A tyrosine on one helix of our target, a PPOX class F420-dependent oxidoreductase from Actinoplanes, sits beside a phenylalanine and a methionine, forming a hydrophobic patch edged with charges. We approach it with a 66-residue minibinder. All structures and binding outcomes here are computational estimates, and none has been measured.

Here is the target: MSEQQLWGLVTGTHLGTLATIKKNGRPQLSDILYAAGPYGGHDRVIRFSTRATLAKVHNALRDPRVSLKVTGPGGWSYAVAEGSAEVSKPSTEPDDGTVEELIDVYRLAGDKEHPDWDEFRAAMVADARVVFRIRVERLYGLYR

And here is the starting binder: ELYEVVFSTLEQLERVAKLFFRFYPEEKKSARTSKNSDGTFSLALKKKAFEIAQAFASEIEDELLQ

Predicted starting complex, target first:
Amino acid sequence: MSEQQLWGLVTGTHLGTLATIKKNGRPQLSDILYAAGPYGGHDRVIRFSTRATLAKVHNALRDPRVSLKVTGPGGWSYAVAEGSAEVSKPSTEPDDGTVEELIDVYRLAGDKEHPDWDEFRAAMVADARVVFRIRVERLYGLYR
Amino acid sequence: ELYEVVFSTLEQLERVAKLFFRFYPEEKKSARTSKNSDGTFSLALKKKAFEIAQAFASEIEDELLQ
């Protein structure tokens, strides 16, 4: 079973369970809607929109070791992507670089355009949204 | 066909719906809300929207871990 096949499970869906490391060392698990693909000169990057104030963001800023588990079609396969987290600056202006990246992630994760980008930009700033990036370092799982 | 996300309180439903429909406002047209006989509250969505709404419900839970 190759890492390329496992990466295919990750790129083949947009929903997974993220593990971040809490202050006490226990995992925090949460569902995320993500895009996966090349970014920033790296071939295997997972990105999703979240809010700067959430526990998963604080956890990742303290300890960047994260994992994402995704289940393959039909439930017979799964992949875990282990990686290092980076968190963007929060969106502060509707046209800043963070909001542009949030739009990119929206398009990739949903395979569509938002019906009102001006409203979307304003919402990103209002939520203080960030892009949570995972640079994938290792893949393991079961491919069937 | 509609799938239900069930919440213990109306407040939880409203918060998840607000987050979800901000990203996917077109899904509001086909969404349904209801109060169930056991006192719980449902947000009914098309299958793809239902799956995505679970990620937004996770954001609301994450707030409680602060």

That tyrosine is the target's Tyr106. The binder's first helix and the following loop meet it through Phe23 and Tyr24, while its third helix runs across the target's strands toward Lys56. Each step edits the best design so far, which we call the reference.

## Step 1: Arg22, Ala55 and Ser58

We begin with Arg22→Tyr, Ala55→Gln and Ser58→Asn, which together are predicted to impair binding severely. In the reference, Arg22 forms a salt bridge with the target's Asp127, Ala55 rests against its Ile32, and Ser58 hydrogen-bonds to its Asp31 backbone. The variant cannot be placed reliably. Lost charge or crowding could be responsible, but we cannot separate the edits.

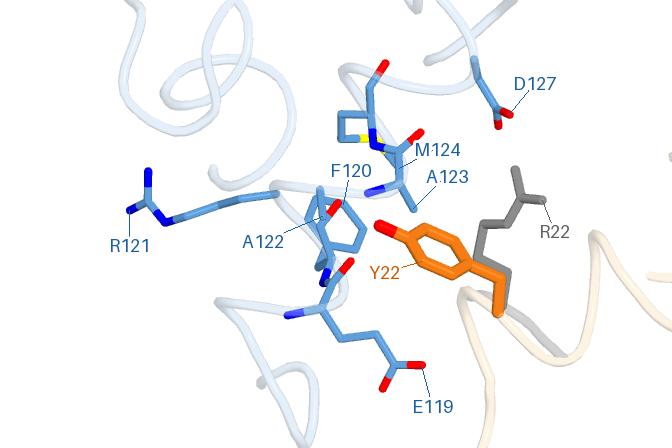
Arg22→Tyr near the target's Ala123 and Asp127, overlaid on the earlier pose, with the old side chain gray, the new one orange and target residues blue. In every panel, a dashed line is a polar contact in that particular model; the description keeps to bonds found in a majority of the models.

## Step 2: Tyr24

Tyr24→Phe alone is predicted to bind far worse. The loop tyrosine lies against the target's Leu33, Tyr106 and Lys112. Removing just its hydroxyl leaves the binding mode uncertain, although the contacts show no hydrogen bond whose loss would explain that.

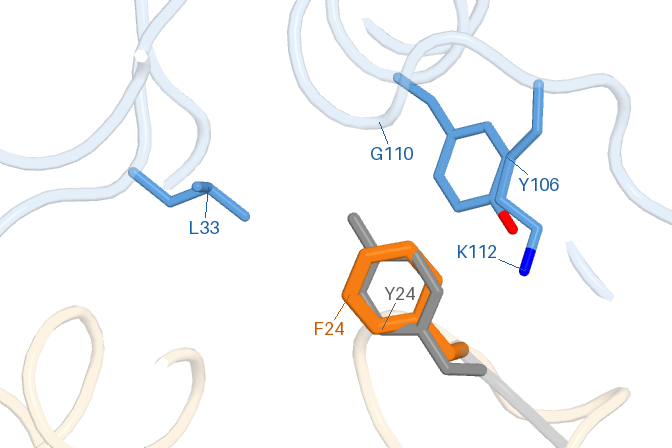
Tyr24→Phe beside the target's Leu33, Tyr106 and Lys112.

## Step 3: Tyr24, Glu51 and Gln66

Tyr24→Glu, Glu51→Leu and Gln66→Tyr underperform badly in silico. No dependable pose emerges. The reference's Glu51 only grazes the target's Leu15, while Gln66 hydrogen-bonds to the target's Thr53 backbone. A carboxylate at binder position 24 may suit the neighbouring hydrophobic surface poorly, though any of the edits could contribute.

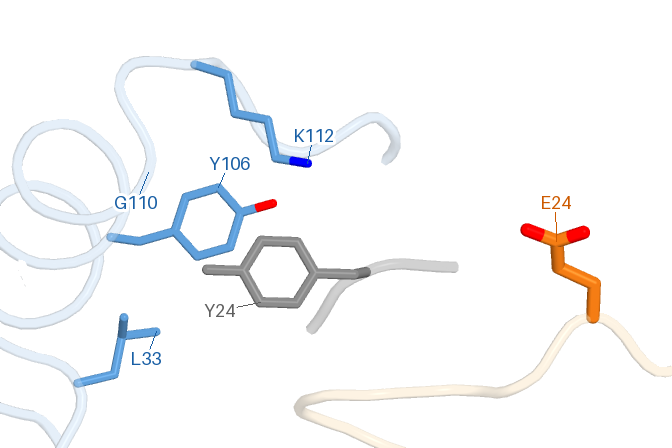
Tyr24→Glu overlaid on the earlier pose, near the target's Leu33, Tyr106 and Lys112.

## Step 4: Arg22, Gln54 and Ser58

Arg22→Thr, Gln54→Val and Ser58→Asn are predicted to be tolerated, with essentially no change, so the reference stays. Thr22 gives up the salt bridge to the target's Asp127 but keeps the backbone hydrogen bond to its His114. Val54, like the glutamine, hardly reaches the target's Asp31. Asn58 preserves the bond to that residue's backbone and adds contact with the target's Ser30. The salt bridge therefore looks dispensable in this combination.

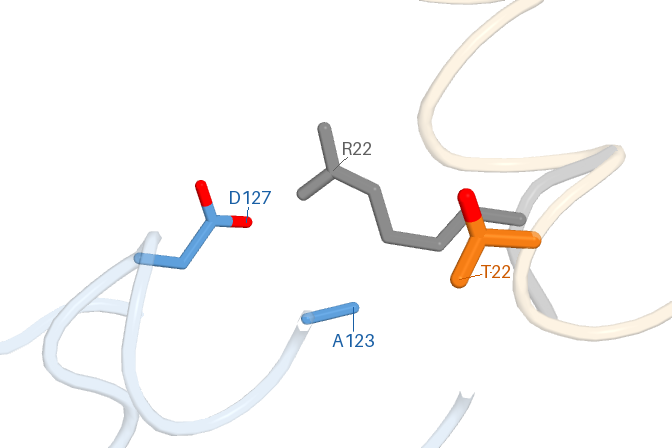
Arg22→Thr beside the target's Ala123 and Asp127.

## Step 5: Pro25, Glu51 and Ala55

A large loss of binding is predicted for Pro25→Asp, Glu51→Gln and Ala55→Glu. Pro25, in the second helix, normally nestles against the target's His114 and Pro115, and Ala55 against its Ile32. Both small nonpolar residues become acids, which is a plausible cost, but the model finds no convincing arrangement to inspect.

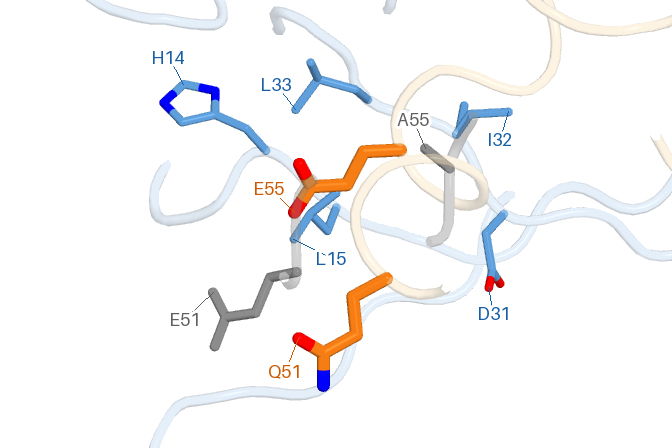
Ala55→Glu and Glu51→Gln overlaid on the earlier pose, near the target's Leu15, Asp31 and Ile32.

## Step 6: Arg22, Ala55 and Asp62

Arg22→Asp, Ala55→Gly and Asp62→Ser are expected to hurt greatly. The binder's Asp62 is well connected: it hydrogen-bonds to the target's Gln28 and to the backbone of its Ala55 and Lys56, and forms a salt bridge with that lysine. Serine is shorter and uncharged. Meanwhile, Asp22 might repel the target's Asp127, and glycine might loosen the third helix. With the pose unresolved, these remain guesses.

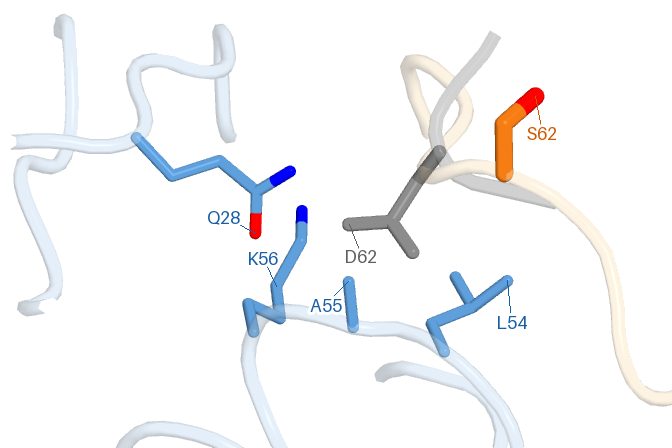
Asp62→Ser beside the target's Gln28, Leu54, Ala55 and Lys56.

## Step 7: Phe23

The single edit Phe23→Leu is predicted to bind worse. The phenyl ring contacts the target's Tyr106, Phe120, Met124 and Arg129. Leucine retains Phe120 and Met124, and its backbone hydrogen-bonds to Tyr106 and now His114, but it no longer packs against Tyr106 or Arg129. The broader ring probably fills this patch better.

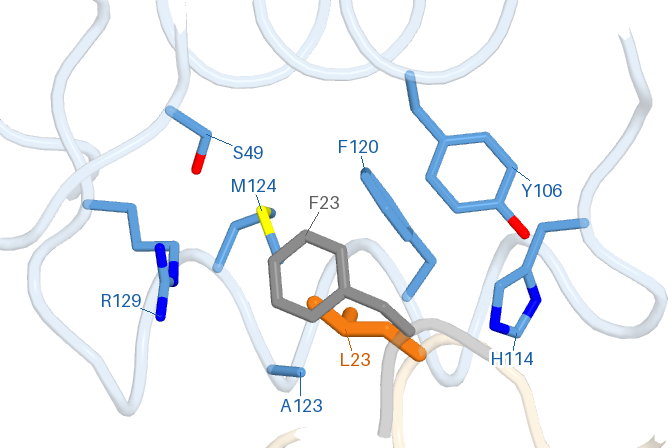
Phe23→Leu among the target's Tyr106, Phe120, Met124 and Arg129.

## Step 8: Glu51

Glu51→Leu, now on its own, is predicted to improve binding and becomes the reference. Either side chain merely brushes the target's Leu15, so the contacts do not explain the gain. Perhaps removing a charge beside a hydrophobic residue helps, or leucine steadies the third helix.

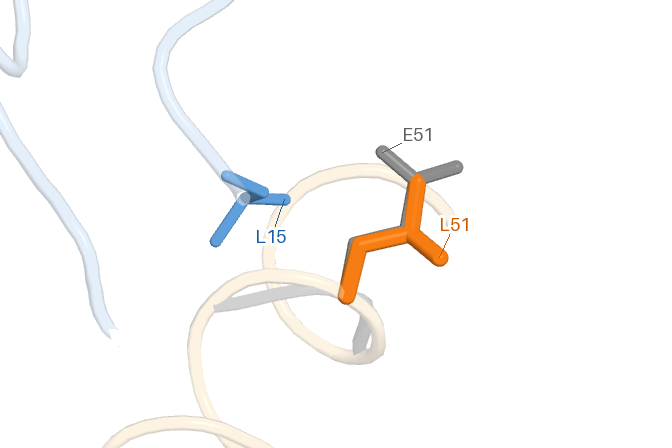
Glu51→Leu near the target's Leu15.

## Step 9: Val5, Tyr24 and Arg32

With Leu51 carried forward, Val5→Leu, Tyr24→Phe and Arg32→Glu are predicted to be highly damaging. The binder's Val5 and Arg32 sit in its strands, without lasting contact with the target, while Tyr24 now leans on the target's Tyr106 and Lys112. The variant has no trustworthy pose, so effects on the fold and the interface cannot be told apart.

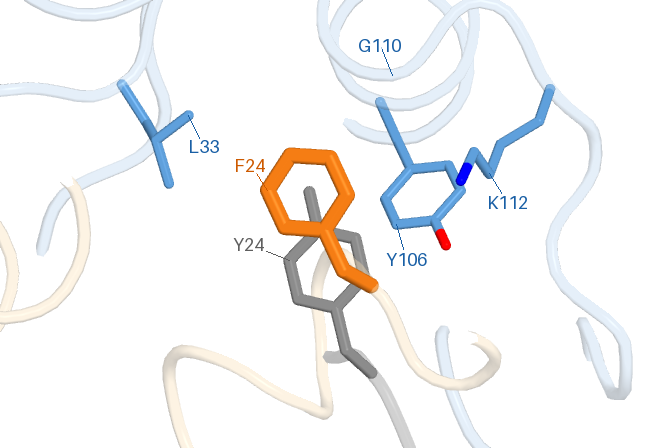
Tyr24→Phe with the target's Leu33, Tyr106, Gly110 and Lys112.

## Step 10: Tyr24

Tyr24→Phe, as the only edit to this reference, underperforms heavily in silico. The ring leaves the target's Tyr106 and scarcely reaches its Lys112. Farther away, Glu59 loses a backbone hydrogen bond to the target's Arg51, and Glu63 stops packing against that arginine. This suggests that the binder sits differently as a whole.

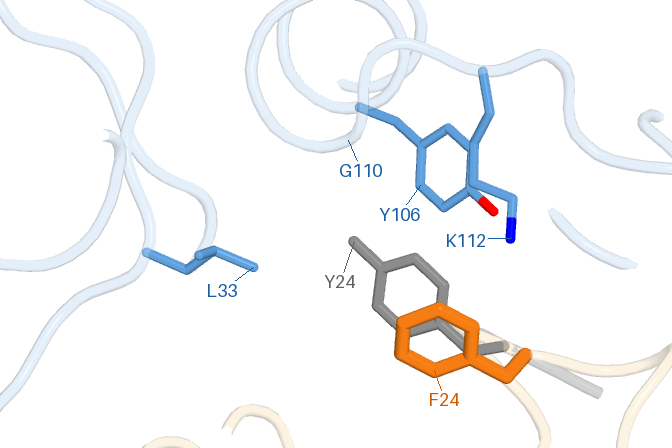
Tyr24→Phe near the target's Tyr106 and Lys112.

## Step 11: Glu4

Glu4→Pro leaves predicted binding about the same. Neither residue keeps any contact with the target from this spot in the binder's first strand, which may explain the indifference. We keep the reference.

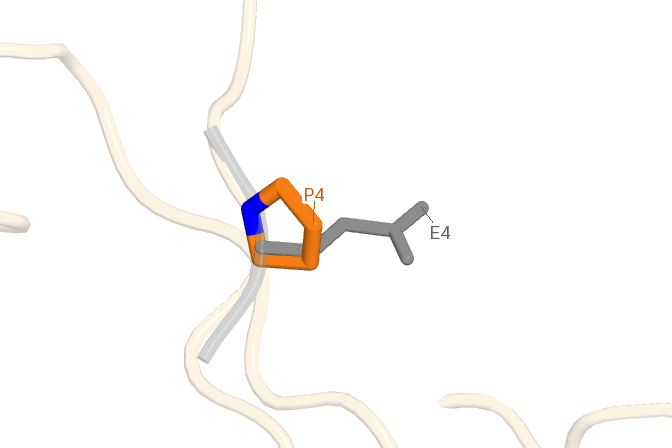
Glu4→Pro, with no target residue close enough to be drawn.

## Step 12: Leu13, Tyr24 and Lys29

Leu13→Ala, Tyr24→Phe and Lys29→Pro together outperform the reference in silico, and all three are carried forward. Phe24 now packs against the target's Leu33 and Tyr106, letting go of Lys112. The binder's Leu19 gains contact with the target's Arg51, and Phe23 with its Ser49. That comes despite Arg15 approaching the like-charged Arg51, and Glu59 and Glu63 losing the same contacts as in step 10.

Binder positions 13 and 29, in the first and second helices, stay out of the interface. Since phenylalanine alone fared poorly, we can infer that one or both of these edits help seat the loop, though we cannot say which.

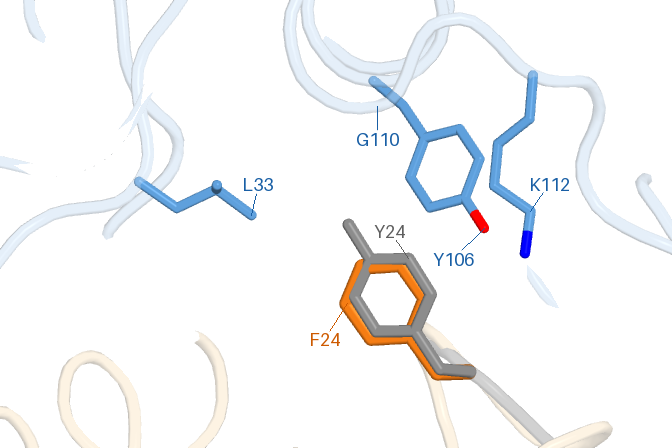
Tyr24→Phe next to the target's Leu33 and Tyr106.

## Step 13: Gln54, Ala55 and Leu65

Gln54→Tyr, Ala55→Ser and Leu65→Glu are predicted to bind much worse. Tyr54 remains at the fringe of the target's Asp31, and Ser55 still meets its Ile32, now bringing a hydroxyl to a nonpolar neighbour. Glu65 trades leucine's contact with the target's Gln28 for a salt bridge to its Lys22. The new ion pair evidently does not offset the combined cost.

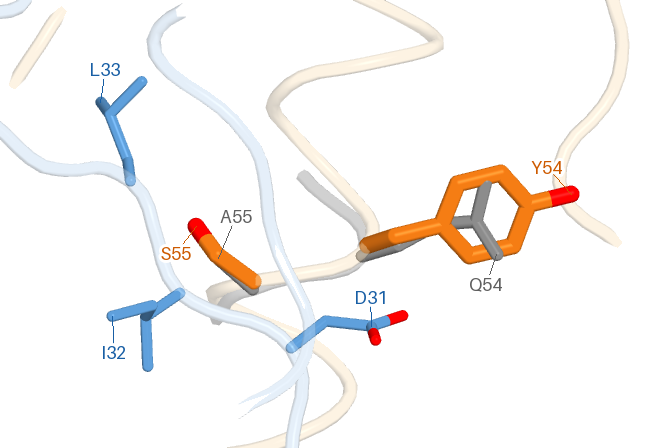
Ala55→Ser and Gln54→Tyr beside the target's Asp31, Ile32 and Leu33.

## Step 14: Ala55, Asp62 and Leu65

Predicted binding falls sharply with Ala55→Ile, Asp62→Gln and Leu65→Ala. Ile55 spreads across the target's Asp31, Ile32 and Leu33. However, Gln62 loses the bonds to the target's Gln28 and Lys56, Ala65 no longer reaches Gln28, and Phe24 slips from the target's Leu33 toward Lys112. Added bulk seems a poor exchange for that polar network.

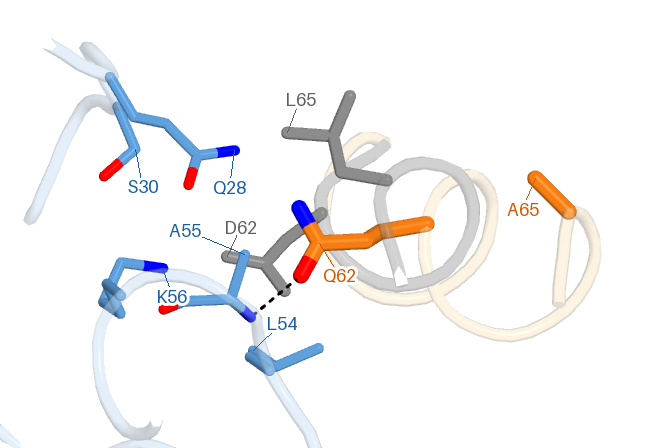
Asp62→Gln and Leu65→Ala near the target's Gln28, Leu54 and Lys56.

## Step 15: Leu51, Phe56 and Asp62

Leu51→Trp, Phe56→Tyr and Asp62→Trp are expected to hurt considerably. Trp51 makes fuller contact with the target's Leu15, while binder position 56 stays peripheral. Trp62 lies against the target's Gln28 and Ala55 but makes none of the aspartate's polar bonds, and Ser58 loses its hydrogen bond to the target's Asp31. Those losses probably outweigh the extra packing.

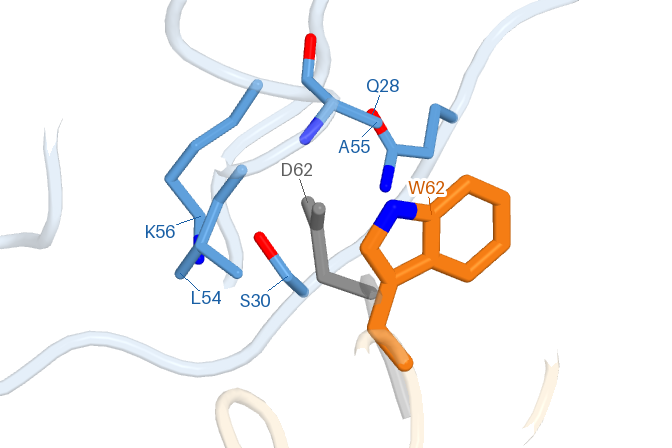
Asp62→Trp among the target's Gln28, Ala55 and Lys56.

## Step 16: Arg22, Glu26 and Glu59

Arg22→Phe, Glu26→Asp and Glu59→Gln are predicted to impair binding greatly. Phe22 touches the target's Glu119 and Ala123 but cannot pair with Asp127. Asp26 keeps the salt bridge to the target's Lys112. Gln59 replaces salt bridges to the target's Arg51 and Arg129 with a hydrogen bond to Arg129, and Pro25 loses the target's His114. Because step 4 tolerated losing the Asp127 bridge, neutralizing Glu59 is a reasonable suspect, though it is never tested alone.

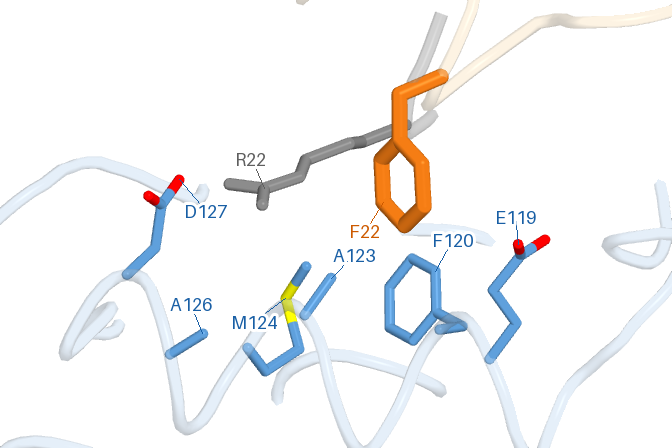
Arg22→Phe near the target's Glu119, Ala123 and Asp127.

## What this target wants

The best design comes from step 12 and carries Leu13→Ala, Tyr24→Phe, Lys29→Pro and Glu51→Leu. It is predicted to bind far better than the start, with a confidently modelled interface.

Its sequence is: ELYEVVFSTLEQAERVAKLFFRFFPEEKPSARTSKNSDGTFSLALKKKAFLIAQAFASEIEDELLQ

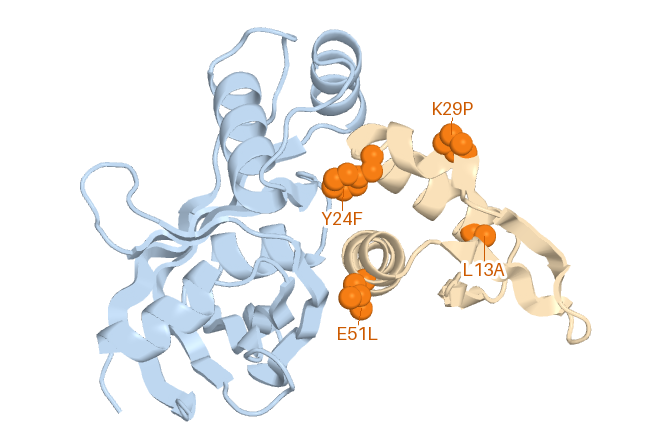
The whole final complex, with the target pale blue, the binder pale orange and side chains that differ from the start as orange spheres.

The predictions favor phenylalanine over leucine at binder position 23, against the target's Tyr106, Phe120 and Met124. They favor another aromatic ring at 24: tyrosine in the original setting, or phenylalanine when accompanied by Ala13 and Pro29. Beside these, the best design keeps Pro25 against the target's His114 and Pro115, and Glu26 paired with its Lys112.

Along the third helix, they favor leucine over glutamate at 51, a small nonpolar Ala55 against the target's Ile32, and Leu65 against its Gln28. Acids face the target's positive charges, with Glu59 and Glu63 at Arg51, Glu59 also at Arg129, and Asp62 at Lys56. Binder positions 22, 54 and 58 appear to allow some variation.

The predictions argue against replacing Ala55 or Asp62, neutralizing Glu59, or trading polar bonds for bulk, although that evidence comes entirely from combined edits.